Replacements in a nanobody against an Acinetobacter DUF551 protein

The starting design is a nanobody (VHH) modelled against a DUF551 domain-containing protein from Acinetobacter, possibly a single domain of it. All structures and binding effects here are predicted by computation, and none has been measured in a laboratory.

Target sequence: MDIQRIKELALANGFKLKEQVSGNMDLNAYVYDFANAIEREVKAQAVPEWISVEDNLPEFDVPVLATNMKFKEGKFWWVFERCDSDDGWVWSRFGSCLNEAYCDDYEITHWMPLPNAPQEPAND

Starting nanobody: QVQLQESGGGLVQPGGSLRLSCAASGRISNIISMSWFRQAPGKEREFVAVASWPGGYLFYADSVQGRFTVSRDDAKNTVYLQMNSLKPEDTAVYYCAIAQRDEGGKREDYWGQGTQVTVSA

Computed backbone of the complex, before any changes:
């Protein structure tokens, strides 16, 4: 969250600009520090949202949940990876990306990081 | 440069169990995943299960979810497929595959020769 947005939120919530040692009117530094600390805490707890491939792409070799949102009635959800090669890259189902016969080039529009894998229970 | 050896296939009655193994040897490097596929007579090869090395994820095809379990042994570069509650529809040649990065960062993929699983009364 940028400085301007922090200032807007603080002023909307009763914080005041104060004269700083520079002479400028601004929020005290600890307000910005607190806001950034809260943002980090909230992001650490956040559930991921769908990310458009036009906005960002995942790292290669990483399993991600992915879909093609153009298929509204036939929408599918599966674990995919970006598989690179000498000539570029493709979306393929995770674990099936081979350079030849089994590397499908899926049209994916959105993706989401997977949560951390569950630890296998000792009794189950 | 990488060889995969599947083992553990055989003939089993419906409801029975088998455990497949796939051992990777040769120039093993930065493993991405090891997977199981199968091909029944007259059908296309289909995905069965995958174990990722980064992150430790396990994924399964819908047709085997709850009956098959994939596991891995990092020290031996080996993946296992425990197949329980076997059905005649599970009859196929089961193939192991590995995806890895070589020392230069290039992605490499290799296939095993397959092991036959037959589920028959």
């Amino acid at each position: 969250m940028d400085i301007q947005r922090i200032k807007e939120l603080a002023l909307a919530n009763g914080f005041k600009l104060k004269e700083q040692v520079s002479g400028n009117m601004d929020l005290n530094a600890y307000v910005y520090d607190f806001a950034n600390a809260i943002e980090r805490e909230v992001k650490a707890q956040a559930v991921p949202e769908w990310i458009s491939v036009e906005d960002n792409l995942p790292e290669f070799d990483v399993p991600v949940l992915a879909t093609n949102m153009k298929f509204k009635e036939g929408k599918f959800w599966w674990v995919f990876e970006r598989c690179d090669s000498d000539d570029g890259w493709v979306w393929s189902r995770f674990g099936s990306c081979l350079n030849e016969a089994y590397c499908d080039d899926y049209e994916i529009t959105h993706w989401m990081p997977l949560p951390n894998a569950p630890q296998e229970p000792a009794n189950d | 440069q990488v060889q995969l050896q599947e083992s553990g296939g055989g003939l089993v009655q419906p409801g029975g169990s088998l455990r497949l193994s796939c051992a990777a040897s040769g120039r093993i490097s930065n493993i991405i995943s090891m997977s199981w596929f199968r091909q029944a007579p007259g059908k296309e090869r289909e995905f069965v299960a995958v174990a990722s090395w980064p992150g430790g994820y396990l994924f399964y095809a819908d047709s085997v979810q709850g009956r098959f379990t994939v596991s891995r042994d990092d020290a031996k570069n080996t993946v296992y497929l425990q197949m329980n509650s076997l059905k005649p529809e599970d009859t196929a040649v089961y193939y192991c595959a590995i995806a890895q990065r070589d020392e230069g960062g290039k992605r490499e993929d290799y296939w095993g020769q397959g092991t036959q699983v037959t589920v028959s009364a």

Residues are numbered sequentially along each chain, without an antibody numbering scheme. The nanobody's Ile32 and Ser33 in CDR1 and Val50, Ser52 and Phe59 in CDR2 gather around target Phe94, while its Tyr57 reaches the target loop around Leu114. In CDR3, Arg101 and Arg107 pair with acidic target residues. Binder Asp109 and framework Trp111 rest against target Leu98.

The first mutant combines V50M and R107I. Binder Val50 lies against target Phe94 and Gly95, and Arg107 forms salt bridges with target Asp61 and Glu81 and a hydrogen bond to the Cys97 backbone. Predicted binding is much weaker, and the starting design remains the current lead. The mutant has no reliable placement on the target. Isoleucine cannot supply arginine's charge and methionine may crowd its site, so either could be responsible.

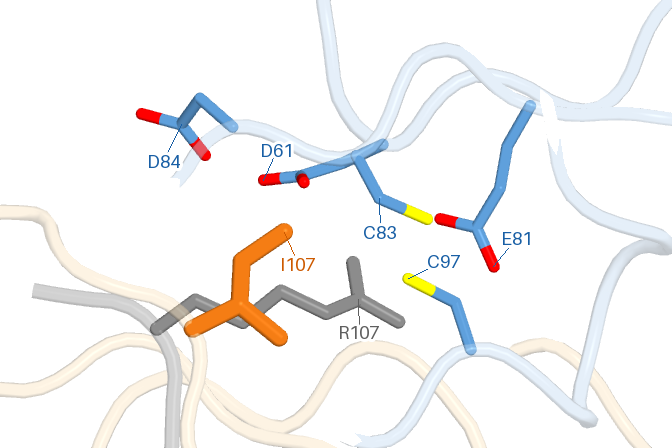
R107I overlaid on the starting pose near target Asp61, Glu81 and Cys97, with the old side chain gray, the new one orange and target residues blue. In every panel, a dashed line is a polar contact in that particular model; the text counts only contacts that most of the models share.

F59L changes a CDR2 ring that touches target Pro63, Val79 and Phe94. Computed binding is about the same, and the replacement is not kept. Leucine still reaches Val79 and Phe94 but loses Pro63, which suggests that a smaller hydrophobic side chain covers most of what this position needs.

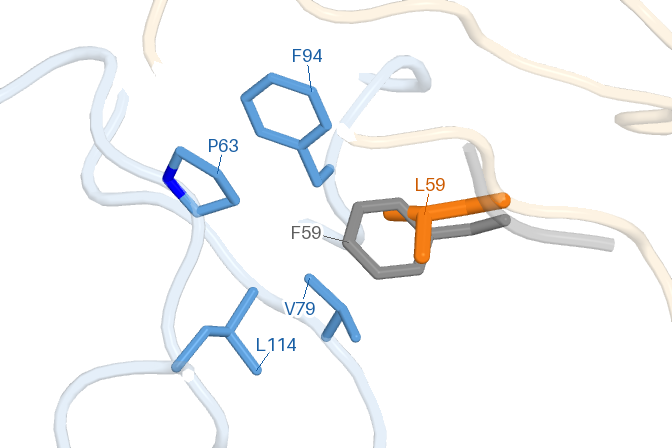
F59L beside target Pro63, Val79, Phe94 and Leu114.

V50G removes the binder side chain that meets target Phe94 and Gly95. The modelled interaction gets weaker, so valine stays. The mutant's pose is uncertain, but glycine probably leaves a hydrophobic gap and may loosen the start of CDR2.

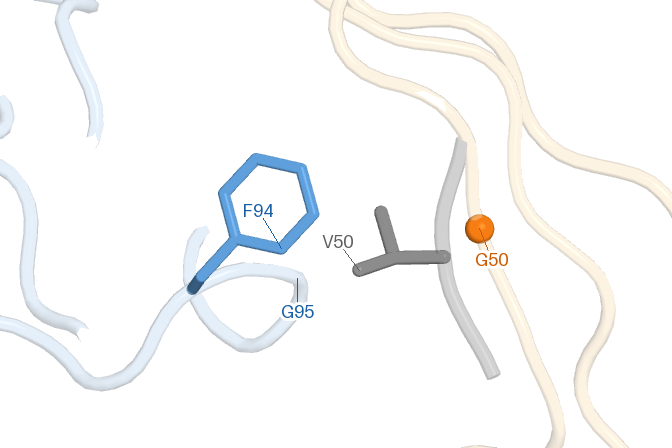
V50G next to target Phe94 and Gly95.

I32L and V50I come together. Binder Ile32 contacts target Asp61 and Phe94, and Val50 sits on Phe94 and Gly95. Computed binding goes down sharply, and the pair is dropped. No dependable complex emerges to explain why. Both replacements preserve hydrophobic character, so side-chain shape may matter at one or both sites.

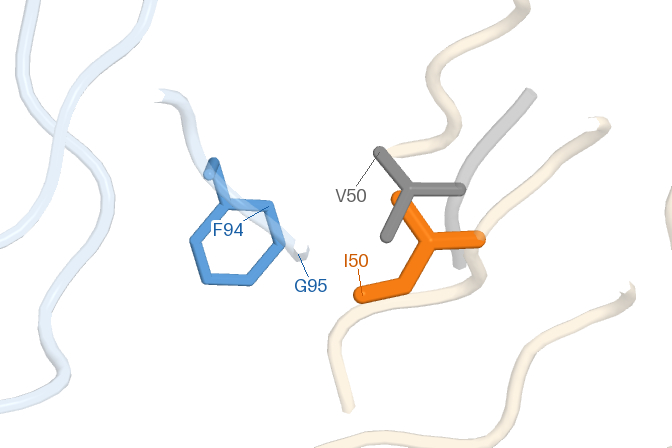
V50I with target Phe94 and Gly95.

The next mutant carries S33F and Y57H. Binder Ser33 touches target Phe94, while Tyr57 lies against target Pro63, Leu114 and Ala117 and hydrogen bonds to the Pro115 backbone. Predicted binding is stronger, and this becomes the current lead. Phe33 spreads across target Phe94, Gly95 and Leu98, whereas His57 retains only Leu114 and Ala117. Extra nonpolar burial by Phe33 is a plausible reason, though this mutant does not separate the two replacements.

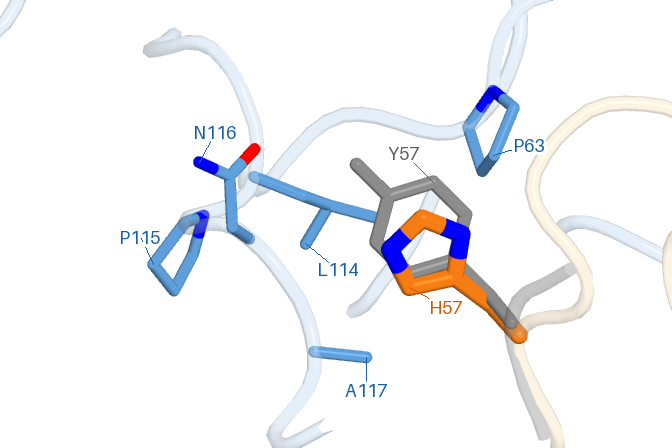
Y57H among target Pro63, Leu114, Pro115 and Ala117.

I32L is now paired with F33S. In the current lead, Ile32 meets target Asp61 and Phe94, and Phe33 covers target Phe94, Gly95 and Leu98. The modelled interaction gets far weaker, and neither is kept. The nanobody finds no convincing pose. Loss of the ring, altered branching at position 32, or both may spoil the fit of CDR1.

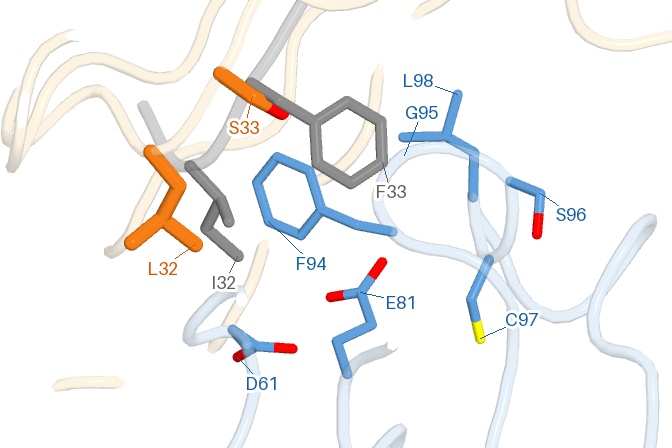
F33S and I32L near target Asp61, Phe94, Gly95 and Leu98.

I98W and A99M alter neighbouring CDR3 residues that only graze target Leu98. Computed binding falls steeply, leaving the current lead in place. The new contacts cannot be read with confidence. These larger side chains may lack room at the interface or may distort the base of CDR3.

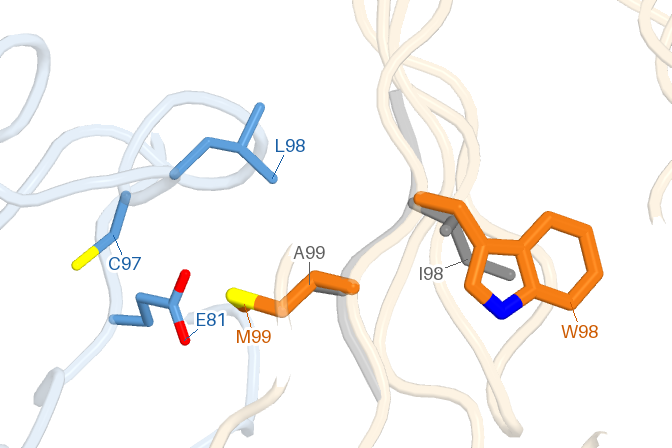
A99M and I98W overlaid on the earlier pose, with target Glu81, Cys97 and Leu98.

F33A comes with D109N. Binder Phe33 rests on target Phe94, Gly95 and Leu98, and Asp109 touches Leu98 and hydrogen bonds to the target Asn99 backbone. Predicted binding is much weaker, and the mutant is set aside. Ala33 reaches only Phe94, and Asn109 keeps Leu98 without the hydrogen bond. Thinner packing and the lost polar contact could both contribute.

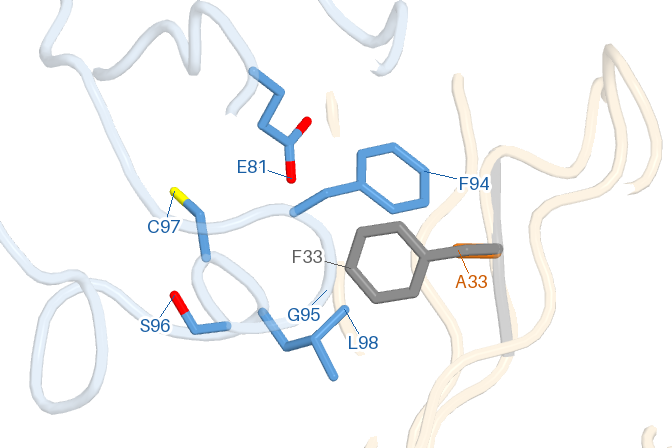
F33A facing target Phe94, Gly95 and Leu98.

A97M replaces a small binder residue at the start of CDR3 that contacts target Leu98. Computed binding goes down a long way, so alanine stays. There is no trustworthy pose for the mutant. Since a methyl group already reaches the target, methionine is probably too long for the space.

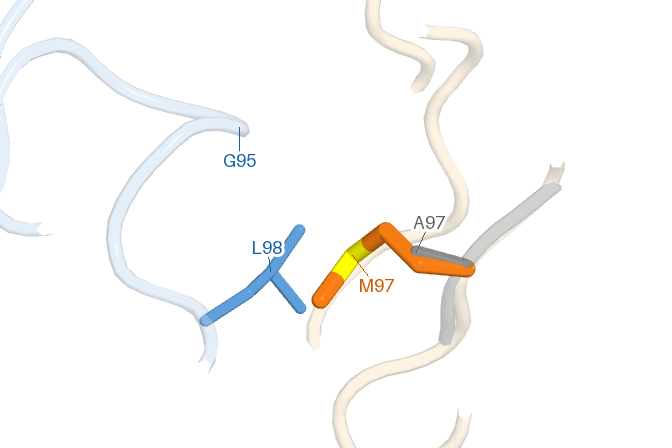
A97M overlaid on the earlier pose beside target Gly95 and Leu98.

F33S and H57W change the binder ring over target Phe94, Gly95 and Leu98 and the histidine against target Leu114 and Ala117. The modelled interaction gets weaker, and the current lead holds. Trp57 runs along the target from Leu114 to Pro118 and hydrogen bonds to the Pro115 backbone. Ser33, however, touches only Phe94, and binder Phe47 loses target Gly95. The broader contact at position 57 apparently does not make up for these losses.

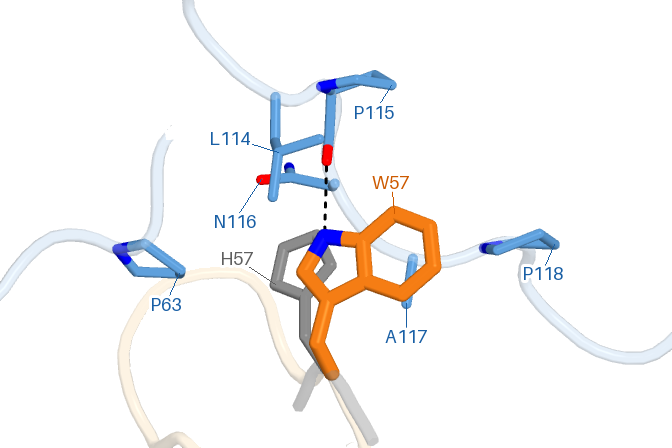
H57W alongside target Pro63 and the stretch from Leu114 to Pro118.

R101H and R107H replace two CDR3 arginines. Arg101 forms salt bridges with target Asp61 and Asp84. Arg107 pairs with target Asp61 and Glu81, touches Cys83 and hydrogen bonds to the Cys97 backbone. Predicted binding is far weaker, and both arginines stay. The mutant cannot be placed reliably. Histidine is shorter and mostly uncharged at neutral pH, so it likely serves this acidic patch poorly.

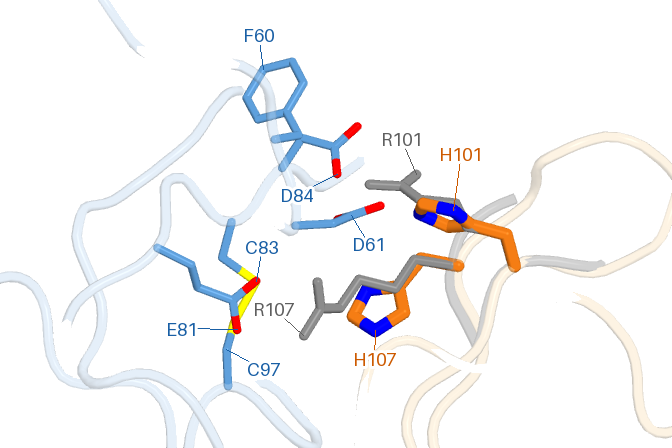
R107H and R101H overlaid on the earlier pose near target Asp61, Glu81 and Asp84.

V50Q is combined with D109I. Binder Val50 contacts target Phe94 and Gly95, while Asp109 meets target Leu98 and bonds to the Asn99 backbone. Computed binding drops heavily, and neither is carried forward. The pose is unresolved. Glutamine may put a longer, polar group into a snug nonpolar site, and the isoleucine side chain cannot form a hydrogen bond.

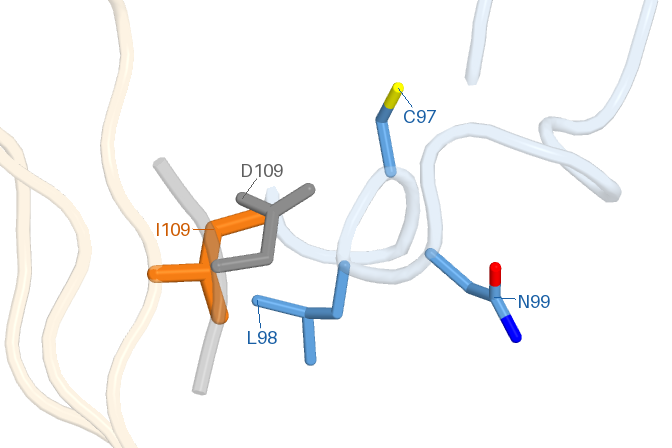
D109I beside target Cys97, Leu98 and Asn99.

H57W is now made alone, at the binder histidine touching target Leu114 and Ala117. The modelled interaction is essentially unchanged, and His57 stays. Tryptophan lies along target Pro115 to Pro118 and bonds to the Pro115 backbone, but neither it nor binder Phe59 now contacts Leu114. This looks like an even trade, and it points to F33S as the likely cost in the earlier pairing with H57W.

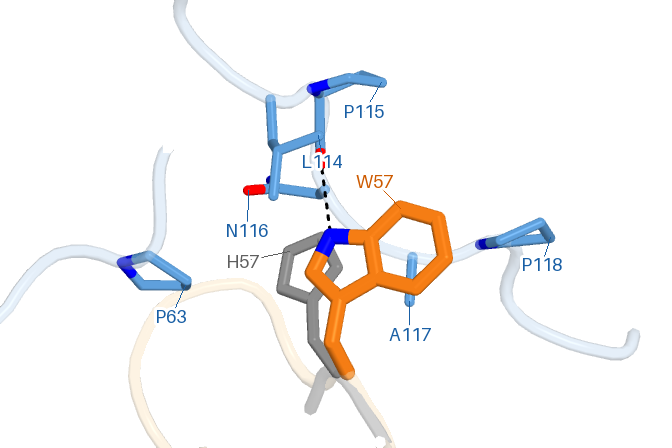
H57W near target Leu114, Pro115, Asn116, Ala117 and Pro118.

F33S and D109V replace the binder ring on target Phe94, Gly95 and Leu98 and the aspartate at target Leu98 and Asn99. Computed binding goes down, and the current lead is retained. Ser33 keeps only Phe94, Val109 touches Leu98 without bonding to Asn99, and binder Phe47 again loses target Gly95. The decline resembles that of F33S with H57W, so the missing ring may account for much of it.

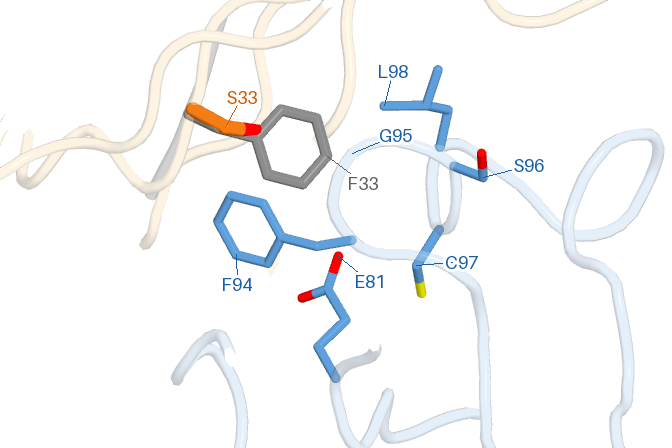
F33S opposite target Phe94, Gly95 and Leu98.

G55T adds a side chain at a CDR2 position with no consistent target contact. The modelled interaction gets stronger, and Thr55 joins Phe33 and His57 in the current lead. Threonine now rests against target Pro63. It probably fills unused space at the edge of the interface, and it may also stiffen the loop.

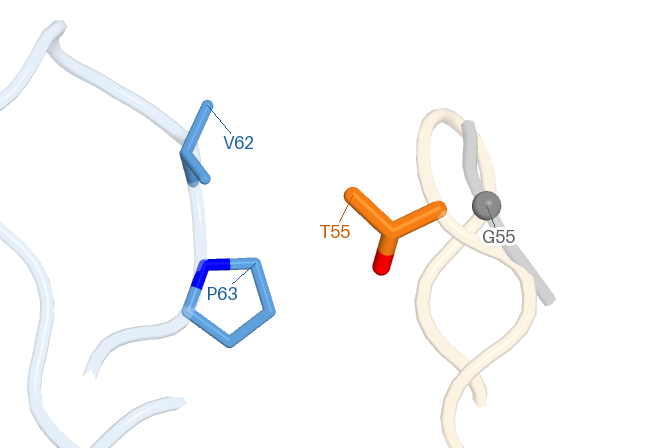
G55T next to target Val62 and Pro63.

S52K and H57Q both lie in CDR2. Ser52 touches target Phe94, and His57 meets target Leu114 and Ala117 and, in this lead, hydrogen bonds to the Pro115 backbone. Predicted binding is much weaker, so the pair is discarded. No clear binding geometry remains. A long, charged lysine may fit badly beside Phe94, though loss of the histidine ring could also matter.

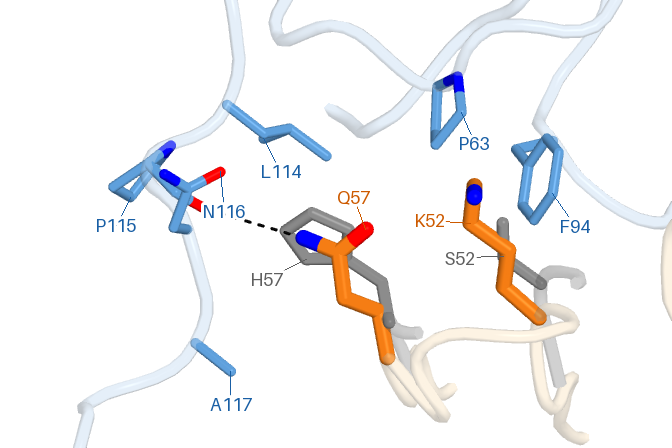
H57Q and S52K with target Phe94, Leu114, Pro115 and Ala117.

P54R comes with D109S. Pro54 in CDR2 makes no lasting target contact, while binder Asp109 lies against target Leu98 and Asn99 and hydrogen bonds to the latter's backbone and side chain. Computed binding goes up, and both replacements enter the current lead. Arg54 forms a salt bridge with target Asp61, and Ser109 keeps Leu98 and still hydrogen bonds with Asn99. Binder Thr55 also gains target Val62, and His57 gains target Pro63. The added charge pairing is an appealing explanation, but neither replacement is tested alone.

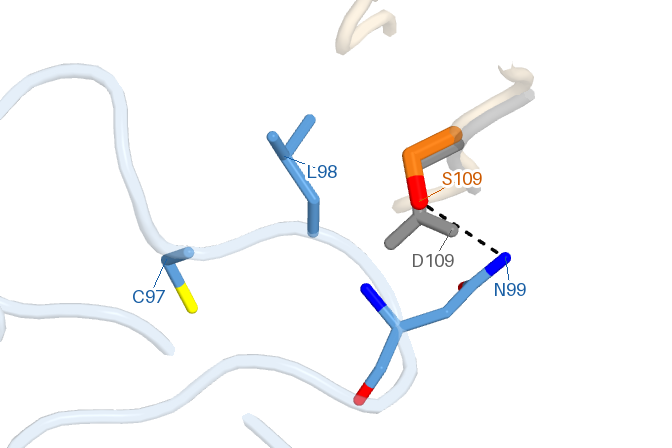
D109S with target Cys97, Leu98 and Asn99.

R54Y and R107N change binder arginines that each form a salt bridge with target Asp61. Arg107 also pairs with target Glu81, lies against Cys83 and Cys97, and bonds to the Cys97 backbone. The modelled interaction gets far weaker, and both arginines are retained. The mutant lacks a credible pose. Removing positive charge opposite the acidic patch is the likely cause, with the share of each replacement unknown.

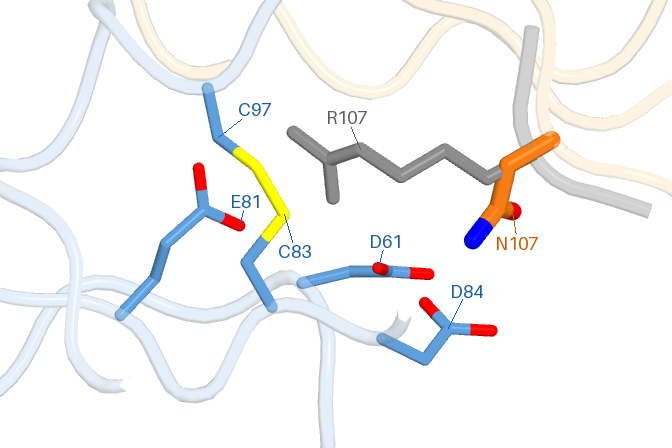
R107N overlaid on the earlier pose near target Asp61, Glu81, Cys83 and Cys97.

The best design overall carries S33F, P54R, G55T, Y57H and D109S. Its predicted binding is much stronger than that of the starting design, and its interface is modelled with moderate confidence.

Final nanobody: QVQLQESGGGLVQPGGSLRLSCAASGRISNIIFMSWFRQAPGKEREFVAVASWRTGHLFYADSVQGRFTVSRDDAKNTVYLQMNSLKPEDTAVYYCAIAQRDEGGKRESYWGQGTQVTVSA

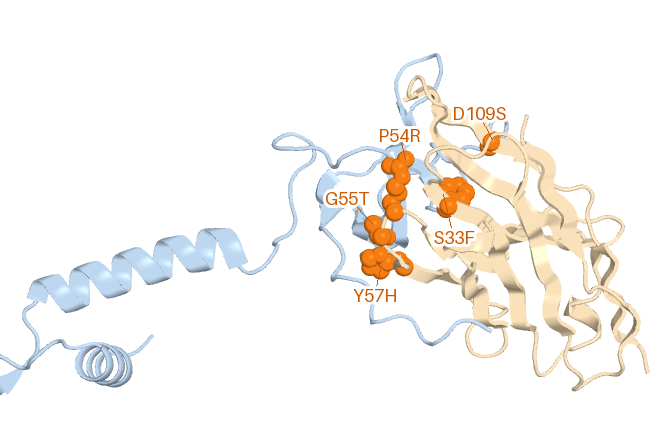
The whole final complex, with the target pale blue, the binder pale orange and side chains that differ from the start as orange spheres.

The predictions favor a binder that fits closely around target Phe94, Gly95 and Leu98. On the nanobody, that means an aromatic ring at position 33, valine at 50 and a small alanine at 97, with Ile32 and Ser52 best left alone on the evidence of paired replacements. They also favor long, positive side chains at binder positions 54, 101 and 107, facing the patch of target Asp61, Glu81 and Asp84, and threonine at binder position 55 against target Val62 and Pro63.

There is more latitude at binder position 57, where histidine and tryptophan fare alike, and at 59, where leucine can stand in for phenylalanine. Position 109 appears suited to a small polar residue that preserves hydrogen bonding with target Asn99. The predictions argue against shrinking binder Phe33, changing the size of Val50, adding bulk at the base of CDR3, or exchanging the interface arginines for neutral residues.